# Designing a minibinder against a DUF4817 domain-containing protein

The target is a DUF4817 domain-containing protein from Endopterygota.

Target sequence: MATFSNEEYSDMLLVYGKADCVARAAQRMYQERYPNRRVPGRNTYQNTYRRLRETGRLDNVTRGIVVRHNVEVDERILALFEEDPTRSVRDVASLLEISTWKVWNVLRQNNKYAFHYTPVQGLENNDFDNRVRFCRFLLHTDVDDPDFLKSILWTDESKFTKEGILNLHNLHHWSSKDQNPKVKQQRSFQRRFSVNVWAGVIGNNVIGPHYLPDNLNGDNYLFFLQNELPELMAELPIFNENRRIVFQHDGCPAHWRVTVREHLDNVFPNSWIGRDGPIAWPPRLPDLTPLDFYIWGRAKAIVYATEVETREELIQRIEDAFVTIRQEMNLHTTTVEVRDRCRACIRNRGQQFEQDL

Starting binder sequence: MTKEEILGLPIDDFFEAIAEYFDIDLDDIFDNPDIRHPLYDDGDEDNGQLYLAVYLGDYIYEVEFFLEDGYITDIELEKRPRR

Computed backbone of the complex, before any changes:
């Protein structure tokens, strides 16, 4: 809902009253009376009137400051729903003078959404148990099929950035073409840039680097899966042997899009690991994959050994780093480390295990 | 309401904005037993990349967006047939 001034809200209410509280008539009348103003949606008239009657305020209650993390507010929200589970998110938001987003997000963070649409059996709000179950699945499946872990194509994305020194003298640099101001002397300030790098690991083989858009979304990720991934996979020896490949990706929003999951179901039927996949990827399970515990750290150590000046230099260094990493991968057994990390995760009951490594 | 009008809004206006964009009732977003997930995947209350799917009637209403310092900085919205 767009934010209007108190003057604008006041004029909307006067027009709404003249229209006998008929929102469509009010909208038409307001546009005729104030032709040079933004045109409010029909709901704005009704909501402004309700907000005034319920709270005494004209403006949106959430204007300016978001109630970030306030234990007392959170507890009040939870107590209201415990007292009467049939309360609506909108009513509680109005009562407490907070946004519908805040009320809903508190319920979600505390797994209270279940009182309205209880999760399917087996959905738990204990992330630690989900991590242990996943690690046990990997280890038990490895016992039954020694080639299973070697058939997983672990994938991930990582951003490589240039850390720039912000030069306050150049704050106005972008305000006019052809760089004004001599204030900006320069130079130590460099354009910030980044590269979003995708890579995969299966057995001792590395594919990539492949470059994705900086803001990865479901549509451009689906395009990658449909049009570019098959060419990368065709370079793998295991792909040419017509052996099963189990595709893995984490649960980031771009990966979770419905169209992405449908595509993976078609290309890797019952053979992919991900959020809501046939093999569930647990939330926030860091440092289990070869990408997380080896590839990204090693690549960044190589790339950033000396200062990076340009985006093109960054890309060349990433390419060179992956050449080095491929040579080093021939000396490692990543499946052994995956097993060891699964055991550590189980020993720590799904909690962070980096401190025990 | 348009996609461009949603960009730059505070997250506090999110549900009202998408309800208007899709022409669905706000209460149907919150009270519908078929609504499945949103969950923050990475980030905190004010930052991250988020995905929401609302299963309502014969349609799936999908929203994917980026949140920076409590503001919506990129968003994609799509209505598609259910199953």
């Amino acid at each position: 809902m767009a934010t209007f001034s108190n003057e604008e809200y006041s004029d909307m209410l006067l027009v709404y009253g003249k229209a006998d509280c008929v929102a469509r008539a009010a909208q038409r009348m307001y546009q005729e009376r104030y032709p040079n103003r933004r045109v409010p949606g029909r709901n704005t008239y009704q909501n402004t009137y309700r907000r005034l009657r319920e709270t005494g305020r004209l403006d949106n209650v959430t204007r300016g400051i978001v109630v970030r993390h306030n234990v007392e507010v959170d507890e009040r929200i939870l107590a209201l729903f415990e007292e009467d589970p049939t309360r609506s998110v909108r009513d509680v938001a109005s009562l407490l003078e907070i946004s519908t987003w805040k009320v809903w997000n508190v319920l979600r963070q505390n797994n209270k959404y279940a009182f309205h649409y209880t999760p399917v059996q087996g959905l738990e709000n204990n992330d630690f148990d989900n991590r242990v179950r996943f690690c046990r699945f990997l280890l038990h499946t490895d016992v039954d099929d020694p080639d299973f872990l070697k058939s997983i194509l672990w994938t991930d994305e990582s951003k490589f950035t240039k850390e720039g020194i912000l030069n306050l003298h150049n704050l106005h640099h972008w305000s006019s073409k052809d760089q004004n101001p001599k204030v900006k002397q320069q130079r130590s300030f460099q354009r910030r840039f980044s590269v979003n790098v995708w890579a995969g690991v299966i057995g001792n083989n590395v594919i990539g680097p492949h470059y994705l858009p900086d803001n990865l979304n479901g549509d451009n990720y689906l395009f990658f899966l449909q049009n570019e991934l098959p060419e990368l996979m065709a370079e793998l020896p295991i792909f040419n042997e017509n052996r099963r490949i189990v595709f893995q990706h984490d649960g980031c929003p771009a990966h979770w899009r419905v169209t992405v999951r449908e595509h993976l179901d078609n290309v890797f039927p019952n053979s992919w690991i991900g959020r809501d996949g046939p093999i569930a990827w647990p939330p926030r399970l860091p440092d289990l994959t070869p990408l997380d515990f080896y590839i990204w750290g090693r690549a960044k150590a190589i790339v950033y050994a000396t200062e990076v000046e340009t985006r093109e230099e960054l890309i060349q260094r990433i390419e060179d780093a992956f050449v080095t990493i491929r040579q080093e991968m021939n000396l490692h057994t990543t499946t052994v480390e995956v097993r060891d990390r699964c055991r550590a995760c189980i020993r720590n009951r799904g909690q962070q295990f980096e401190q025990d490594l | 309401m348009t996609k461009e009008e949603i960009l730059g809004l505070p997250i506090d206006d999110f549900f009202e904005a998408i309800a208007e964009y899709f022409d669905i009732d706000l209460d149907d977003i919150f009270d519908n037993p078929d609504i499945r997930h949103p969950l923050y995947d990475d980030g905190d209350e004010d930052n991250g990349q988020l995905y929401l799917a609302v299963y309502l009637g014969d349609y799936i209403y999908e929203v994917e967006f980026f949140l920076e310092d409590g503001y919506i900085t990129d968003i994609e919205l799509e209505k598609r047939p259910r199953r």

All structures and binding outcomes here are computed, and none has been measured.

## Trial 1: p.Gln49His + p.Arg83Lys

The binder's Gln49, in strand 2, hydrogen-bonds to the target's Leu216 backbone and rests against Pro253. Its terminal Arg83 has no stable contact.

Now, when it comes to this pair, predicted binding gets better. His49 gives up the hydrogen bond but lies against both Pro253 and Ala254, while Lys83 stays free. A flat ring may suit that nonpolar patch, though neither mutation is tested alone. This becomes the parent sequence.

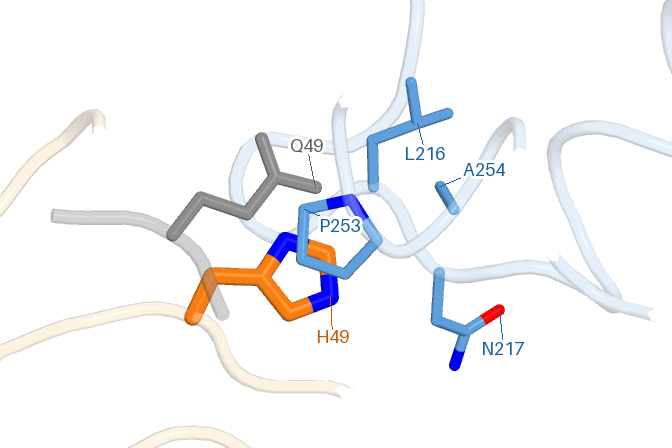
The p.Gln49His site with target Leu216, Asn217, Pro253 and Ala254, showing the old side chain in gray, the new in orange and the target's residues in blue. Only one of the repeated predictions is pictured each time, with dashes for its possible hydrogen bonds; the text goes by what most predictions agree on, which may be fewer bonds.

## Trial 2: p.Pro38Ala + p.Asp74Glu

In the parent sequence, Pro38 in strand 1 only grazes target Arg108, and Asp74 in strand 4 just brushes target Asn215.

Under these mutations, predicted affinity moves upward. Ala38 settles against target Trp256, and Glu74 packs against and hydrogen-bonds to Asn215, plausibly thanks to its extra methylene. Either could account for the gain, and both are carried forward.

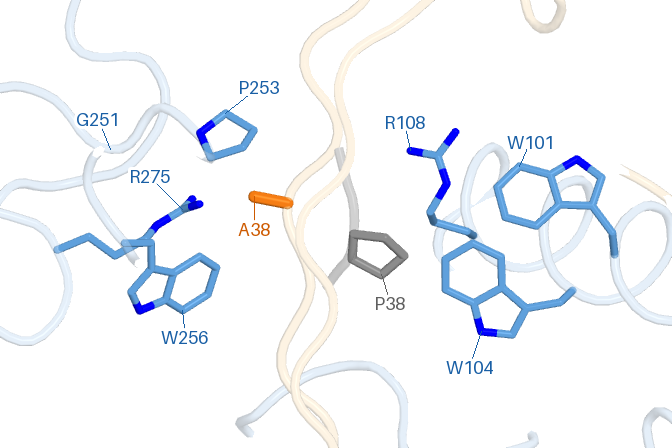
The p.Pro38Ala site, with target residues including Trp104, Arg108 and Trp256.

## Trial 3: p.Ile11Tyr + p.Glu20Lys

Binder Ile11 leans on target Trp101 from helix 1. Glu20, in the same helix, has no lasting partner.

Summary for this pair: a predicted setback. Tyr11 still meets Trp101 and Lys20 makes no steady contact, but binder Leu39 loses target Arg108. The changed shape at position 11 may unsettle the fit, although the charge reversal could also matter.

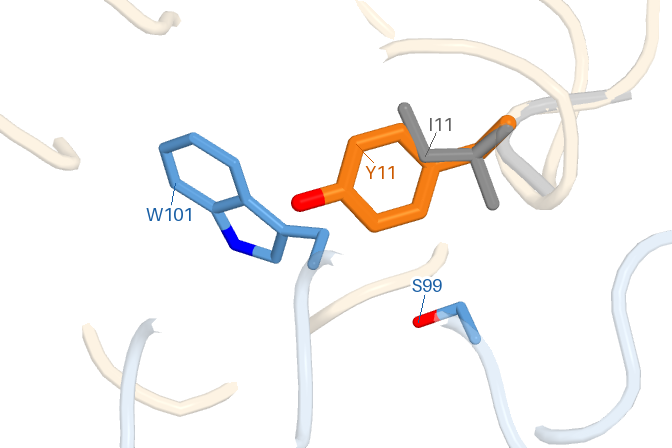
The p.Ile11Tyr site with target Ser99 and Trp101, the old binder overlaid on the new pose.

## Trial 4: p.Glu20Asp + p.Arg36Ala

Binder Glu20 is unengaged. Arg36, in strand 1, touches target Trp256 and forms a salt bridge with Asp276, but also sits near the positive Arg261.

The variant's predicted binding parallels that of the parent sequence, which stays in place. Asp20 remains free, Ala36 keeps the Trp256 contact, and binder Lys83 pairs with target Glu262. Losing an attraction and a repulsion together may roughly cancel.

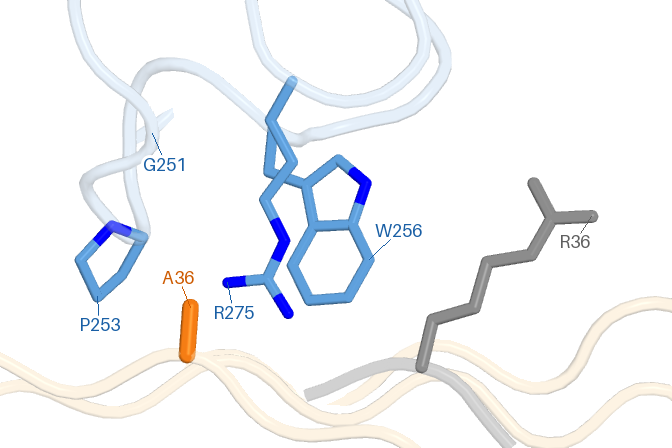
The p.Arg36Ala site with target Gly251, Pro253, Trp256 and Arg275, the old binder overlaid on the new pose.

## Trial 5: p.Ile35Val + p.His37Ile

Both positions lie in binder strand 1, where Ile35 contacts target Tyr117 and His37 sits against Trp104 and Arg108.

The modelled complex binds far less tightly than with the parent sequence. Val35 hardly reaches Tyr117, and Ile37 keeps only Trp104. Binder His49 and Leu50 also lose their packing, suggesting that changes in this strand disturb its neighbour.

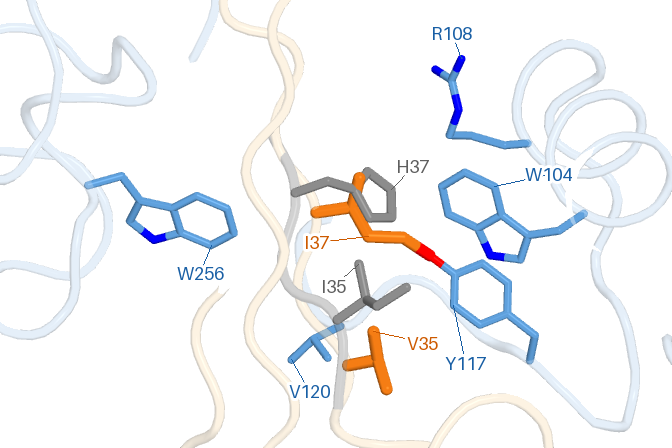
The p.His37Ile and p.Ile35Val sites, with target residues including Trp104, Arg108 and Tyr117.

## Trial 6: p.Ile35Val + p.Glu64Tyr

Binder Ile35 touches target Tyr117. Glu64, in strand 3, packs against target Asn217 and Arg257, hydrogen-bonds to the Gly218 backbone and forms a salt bridge with Arg257.

Now, with these two mutations, predicted binding gets much worse. The binder adopts a different pose, with Tyr64 against target Phe128 and Arg136, while Val35 meets Tyr117 and makes a backbone hydrogen bond with Thr118. Removing the carboxylate probably releases an anchor, though Val35 may contribute.

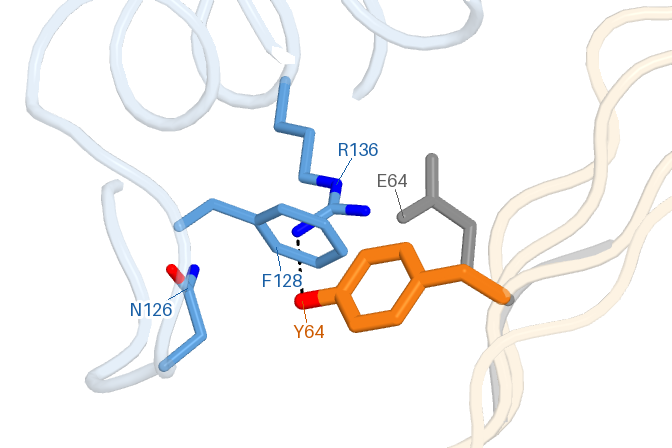
The p.Glu64Tyr site with target Asn126, Phe128 and Arg136, the old binder overlaid on the new pose.

## Trial 7: p.Glu5Leu + p.Asp46Asn

These are binder loop positions: Glu5 has no steady contact, and Asp46 forms a salt bridge with target Arg68.

Under this pair, predicted affinity barely moves, and the parent sequence stands. Leu5 finds no partner, Asn46 merely skims target Val67, and binder Leu39 gains target Trp101. The lost bridge seems dispensable, as exposed ion pairs often are.

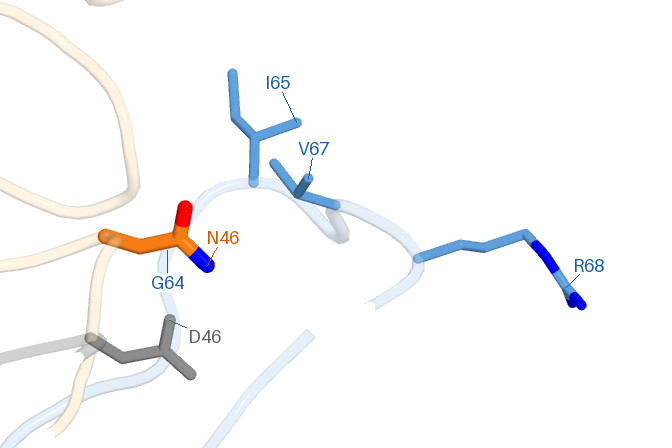
The p.Asp46Asn site with target Gly64, Ile65, Val67 and Arg68.

## Trial 8: p.Ile11Phe + p.His37Leu

The binder's Ile11 rests on target Trp101, and its His37 on Trp104 and Arg108.

Summary for these mutations: a large predicted setback. Both replacements keep those partners, yet binder Asp12, Phe14 and Leu39 lose contacts with target Ser99, Trp101 and Arg108, respectively. Preserving local contacts is apparently not enough if the neighbours are displaced.

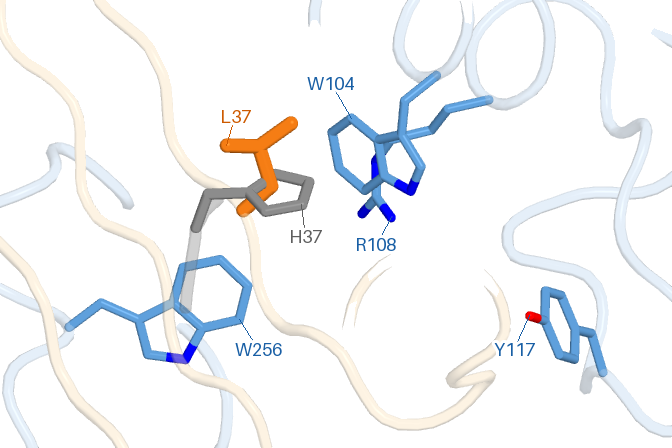
The p.His37Leu site with target Trp104, Arg108, Tyr117 and Trp256.

## Trial 9: p.Asp31Glu + p.Arg80Leu

Binder Asp31, in helix 2, has no regular partner. Arg80, in strand 4, lies against target Val258 and forms a salt bridge with Glu262.

The variant's predicted binding outperforms that of the parent sequence. Glu31 lightly touches target Phe115, and Leu80 keeps Val258 without the bridge. Binder Glu62 now packs against target Arg257, while Glu78 loses its bridge to that arginine. Leucine may be the better hydrophobic match for valine, but its effect is not isolated. Both mutations join the parent sequence.

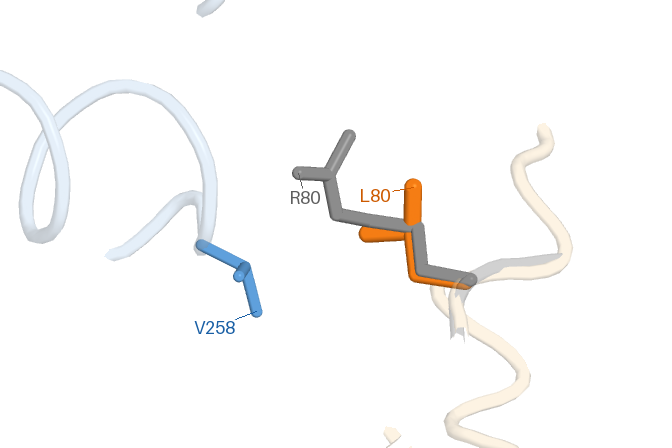
The p.Arg80Leu site with target Val258, the old binder overlaid on the new pose.

## Trial 10: p.Phe66Tyr + p.Asp69Glu

Binder Phe66, in strand 3, contacts target Asn215, while the loop residue Asp69 is free.

The complex is predicted to bind about as tightly as before, so the parent sequence is retained. Tyr66 adds packing and a hydrogen bond to the target's Leu216 backbone, and Glu69 grazes Thr3 and Phe4. The new bond may only repay the cost of shedding water.

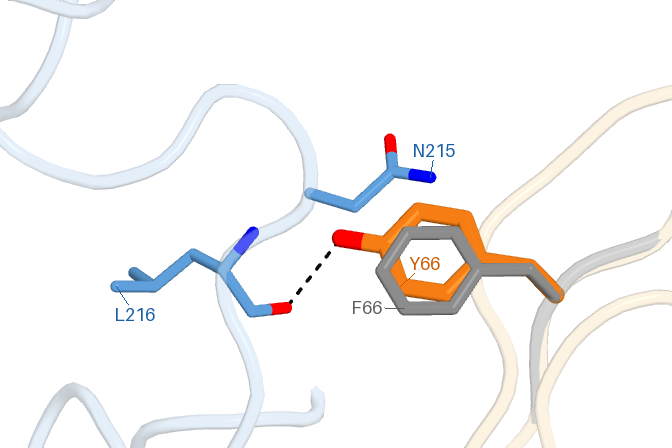
The p.Phe66Tyr site with target Asn215 and Leu216, the old binder overlaid on the new pose.

## Trial 11: p.Gly8Thr + p.Pro33Leu

In the binder's loops, Gly8 has no steady contact and Pro33 rests against target His116.

Now, as for this pair, predicted binding gets worse. Thr8 makes a backbone hydrogen bond to target Arg50, and Leu33 moves to Trp104. Despite other new contacts, binder Phe30 loses target Arg90 and His37 loses Arg108. Glycine and proline both shape loops, so either replacement could misalign the interface.

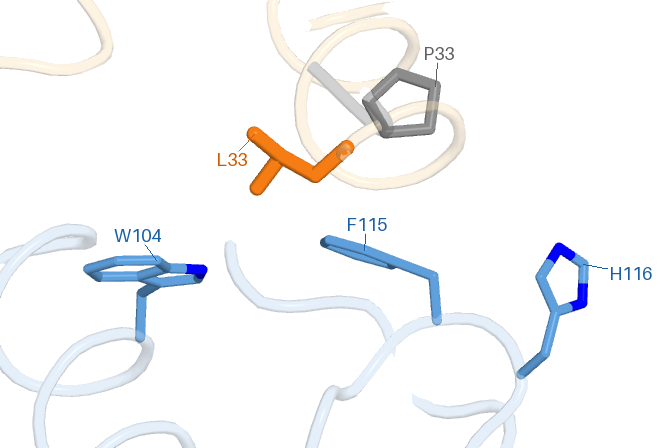
The p.Pro33Leu site with target Trp104, Phe115 and His116.

## Trial 12: p.Ile11Phe + p.Ile35Tyr

Binder Ile11 touches target Trp101, while Ile35 has no consistent contact in the current parent sequence.

Under these mutations, predicted affinity moves sharply downward. Phe11 stays on Trp101 and Tyr35 reaches target Trp104, but binder Phe14 and Leu52 lose those respective tryptophans, and Phe30 loses target Arg90. The added rings may crowd out existing packing.

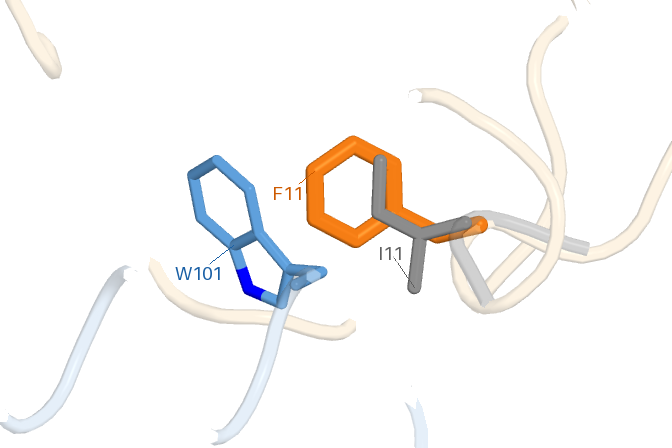
The p.Ile11Phe site with target Trp101, the old binder overlaid on the new pose.

## Trial 13: p.Phe30Leu + p.Glu64Trp

From helix 2, binder Phe30 spans target Val89, Arg90, Thr100 and Trp104. Binder Glu64 engages target Asn217, Gly218 and Arg257.

Summary for this variant: a major predicted setback. Leu30 reaches only Val89 and Thr100, and Trp64 lands on target Arg343 in a different pose. Both aromatic replacements of Glu64 accompany a changed pose, supporting an anchoring role, though the smaller Leu30 may also hurt.

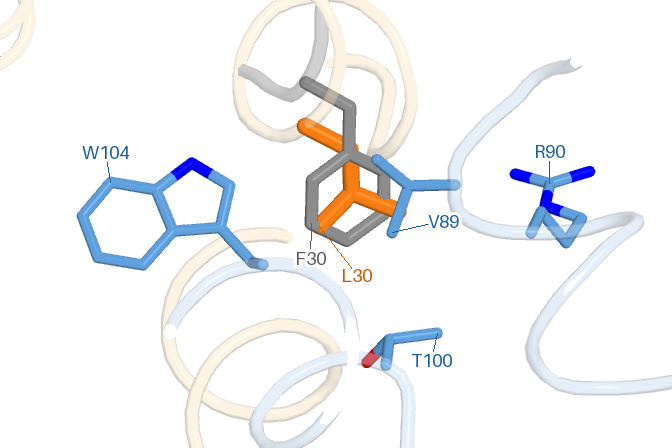
The p.Phe30Leu site with target Val89, Arg90, Thr100 and Trp104, the old binder overlaid on the new pose.

## Trial 14: p.Asp12His + p.Arg36Ser

Binder Asp12, in helix 1, hydrogen-bonds to target Ser99. Arg36 touches target Trp256 and bridges to Asp276, close to Arg261.

The variant's predicted binding underperforms that of the parent sequence. His12 touches Ser99 without the hydrogen bond, Ser36 keeps only Trp256, and binder Phe30 loses target Arg90. Since alanine was tolerated at position 36, the missing Ser99 bond is a reasonable suspect, although serine may behave differently.

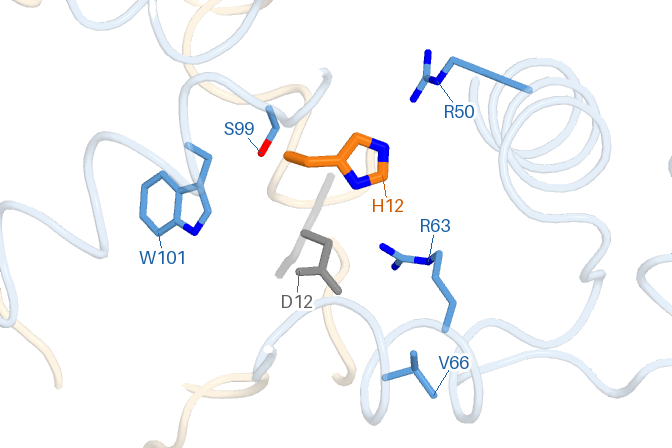
The p.Asp12His site, with target residues including Arg50, Ser99 and Trp101.

## Trial 15: p.Asp69Glu + p.Glu78Gly

Binder Asp69 has no stable contact, and Glu78, in strand 4, sits near the similarly charged target Asp219.

The modelled complex binds about as tightly as with the parent sequence, which is kept. Glu69 contacts target Thr3 and hydrogen-bonds to Tyr9, while Gly78 avoids the repulsion. These contacts do not explain the flat result; glycine's poor fit in strands might offset them.

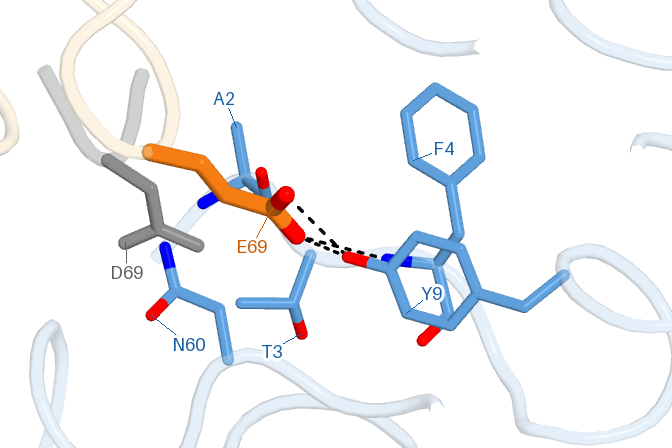
The p.Asp69Glu site with target residues including Thr3, Phe4 and Tyr9, the old binder overlaid on the new pose.

## Trial 16: p.Ile11Leu + p.Pro33Arg

Binder Ile11 lies against target Trp101, and Pro33 against target His116.

Now, when it comes to this combination, predicted binding gets far worse. Leu11 keeps Trp101, and Arg33 contacts target Tyr113 and His116, hydrogen-bonding to the latter's backbone. Binder His37 again loses target Arg108, as with Leu33, hinting that proline holds strand 1 in position. Leucine is no larger than isoleucine, so any cost at position 11 would probably reflect shape.

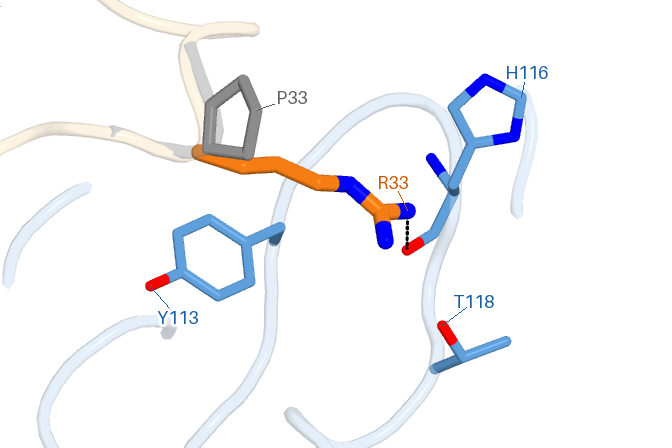
The p.Pro33Arg site with target Tyr113, His116 and Thr118, the old binder overlaid on the new pose.

## Trial 17: p.Ile11Tyr + p.Ala38Leu

The binder's Ile11 contacts target Trp101, and its Ala38 sits against target Trp256.

Under this pair, predicted affinity moves steeply downward. Tyr11 adds a hydrogen bond to Trp101 and Leu38 reaches target Pro253 as well as Trp256, but binder Leu52 loses target Trp104. The drop exceeds that of the earlier Tyr11 variant, suggesting limited room at position 38, though the backgrounds differ.

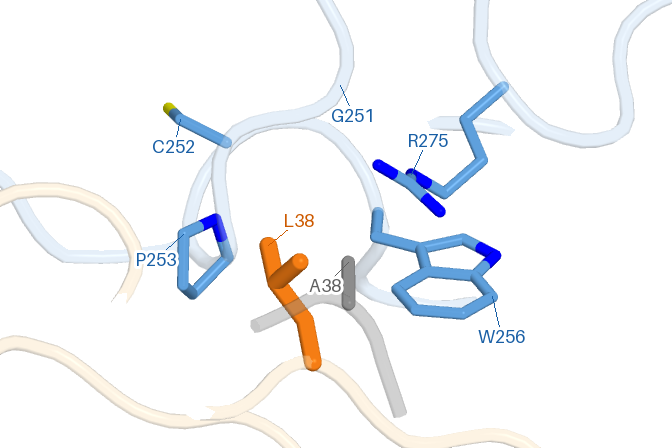
The p.Ala38Leu site, with target residues including Pro253, Trp256 and Arg275.

## What the target wants from a binder

The best design comes from trial 9 and is predicted to bind far better than the start, with a confidently modelled interface. It carries p.Asp31Glu + p.Pro38Ala + p.Gln49His + p.Asp74Glu + p.Arg80Leu + p.Arg83Lys.

Final binder sequence: MTKEEILGLPIDDFFEAIAEYFDIDLDDIFENPDIRHALYDDGDEDNGHLYLAVYLGDYIYEVEFFLEDGYITEIELEKLPRK

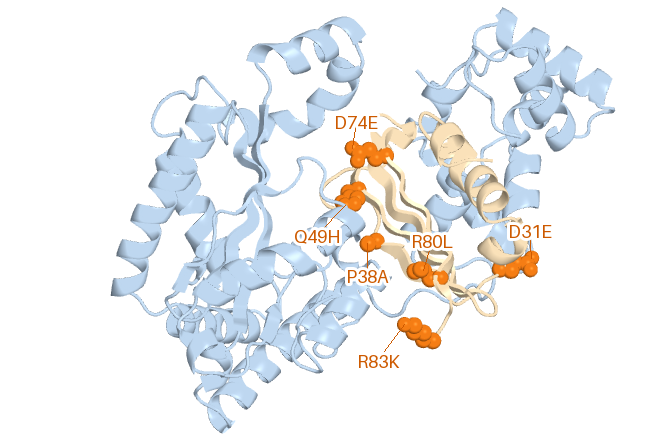
The final complex, with the target in pale blue, the binder in pale orange and side chains that differ from the start as orange spheres.

The predictions favor close hydrophobic packing around target Trp101 and Trp104, supplied by binder Ile11, Phe14, Phe15, Phe30, Leu50 and Leu52, with His37 spanning Trp104 and Arg108. At the target's Pro253 to Val258 stretch, they favor a small Ala38, rings at His49 and Tyr51, and a nonpolar Leu80.

Acidic binder residues provide the polar anchors: Glu62 and Glu64 at target Arg257, Glu74 at Asn215, Asp12 at Ser99 and Asp27 at Arg90. The salt bridges from binder positions 36, 46 and 80 appear expendable.

The predictions argue against aromatics at binder position 64, extra bulk at 38, and replacing Ile11, Pro33, Ile35 or His37. Every mutation was tested in a pair, so these preferences are inferences, but added contacts repeatedly fail to help when the established packing around the target's tryptophans is disturbed.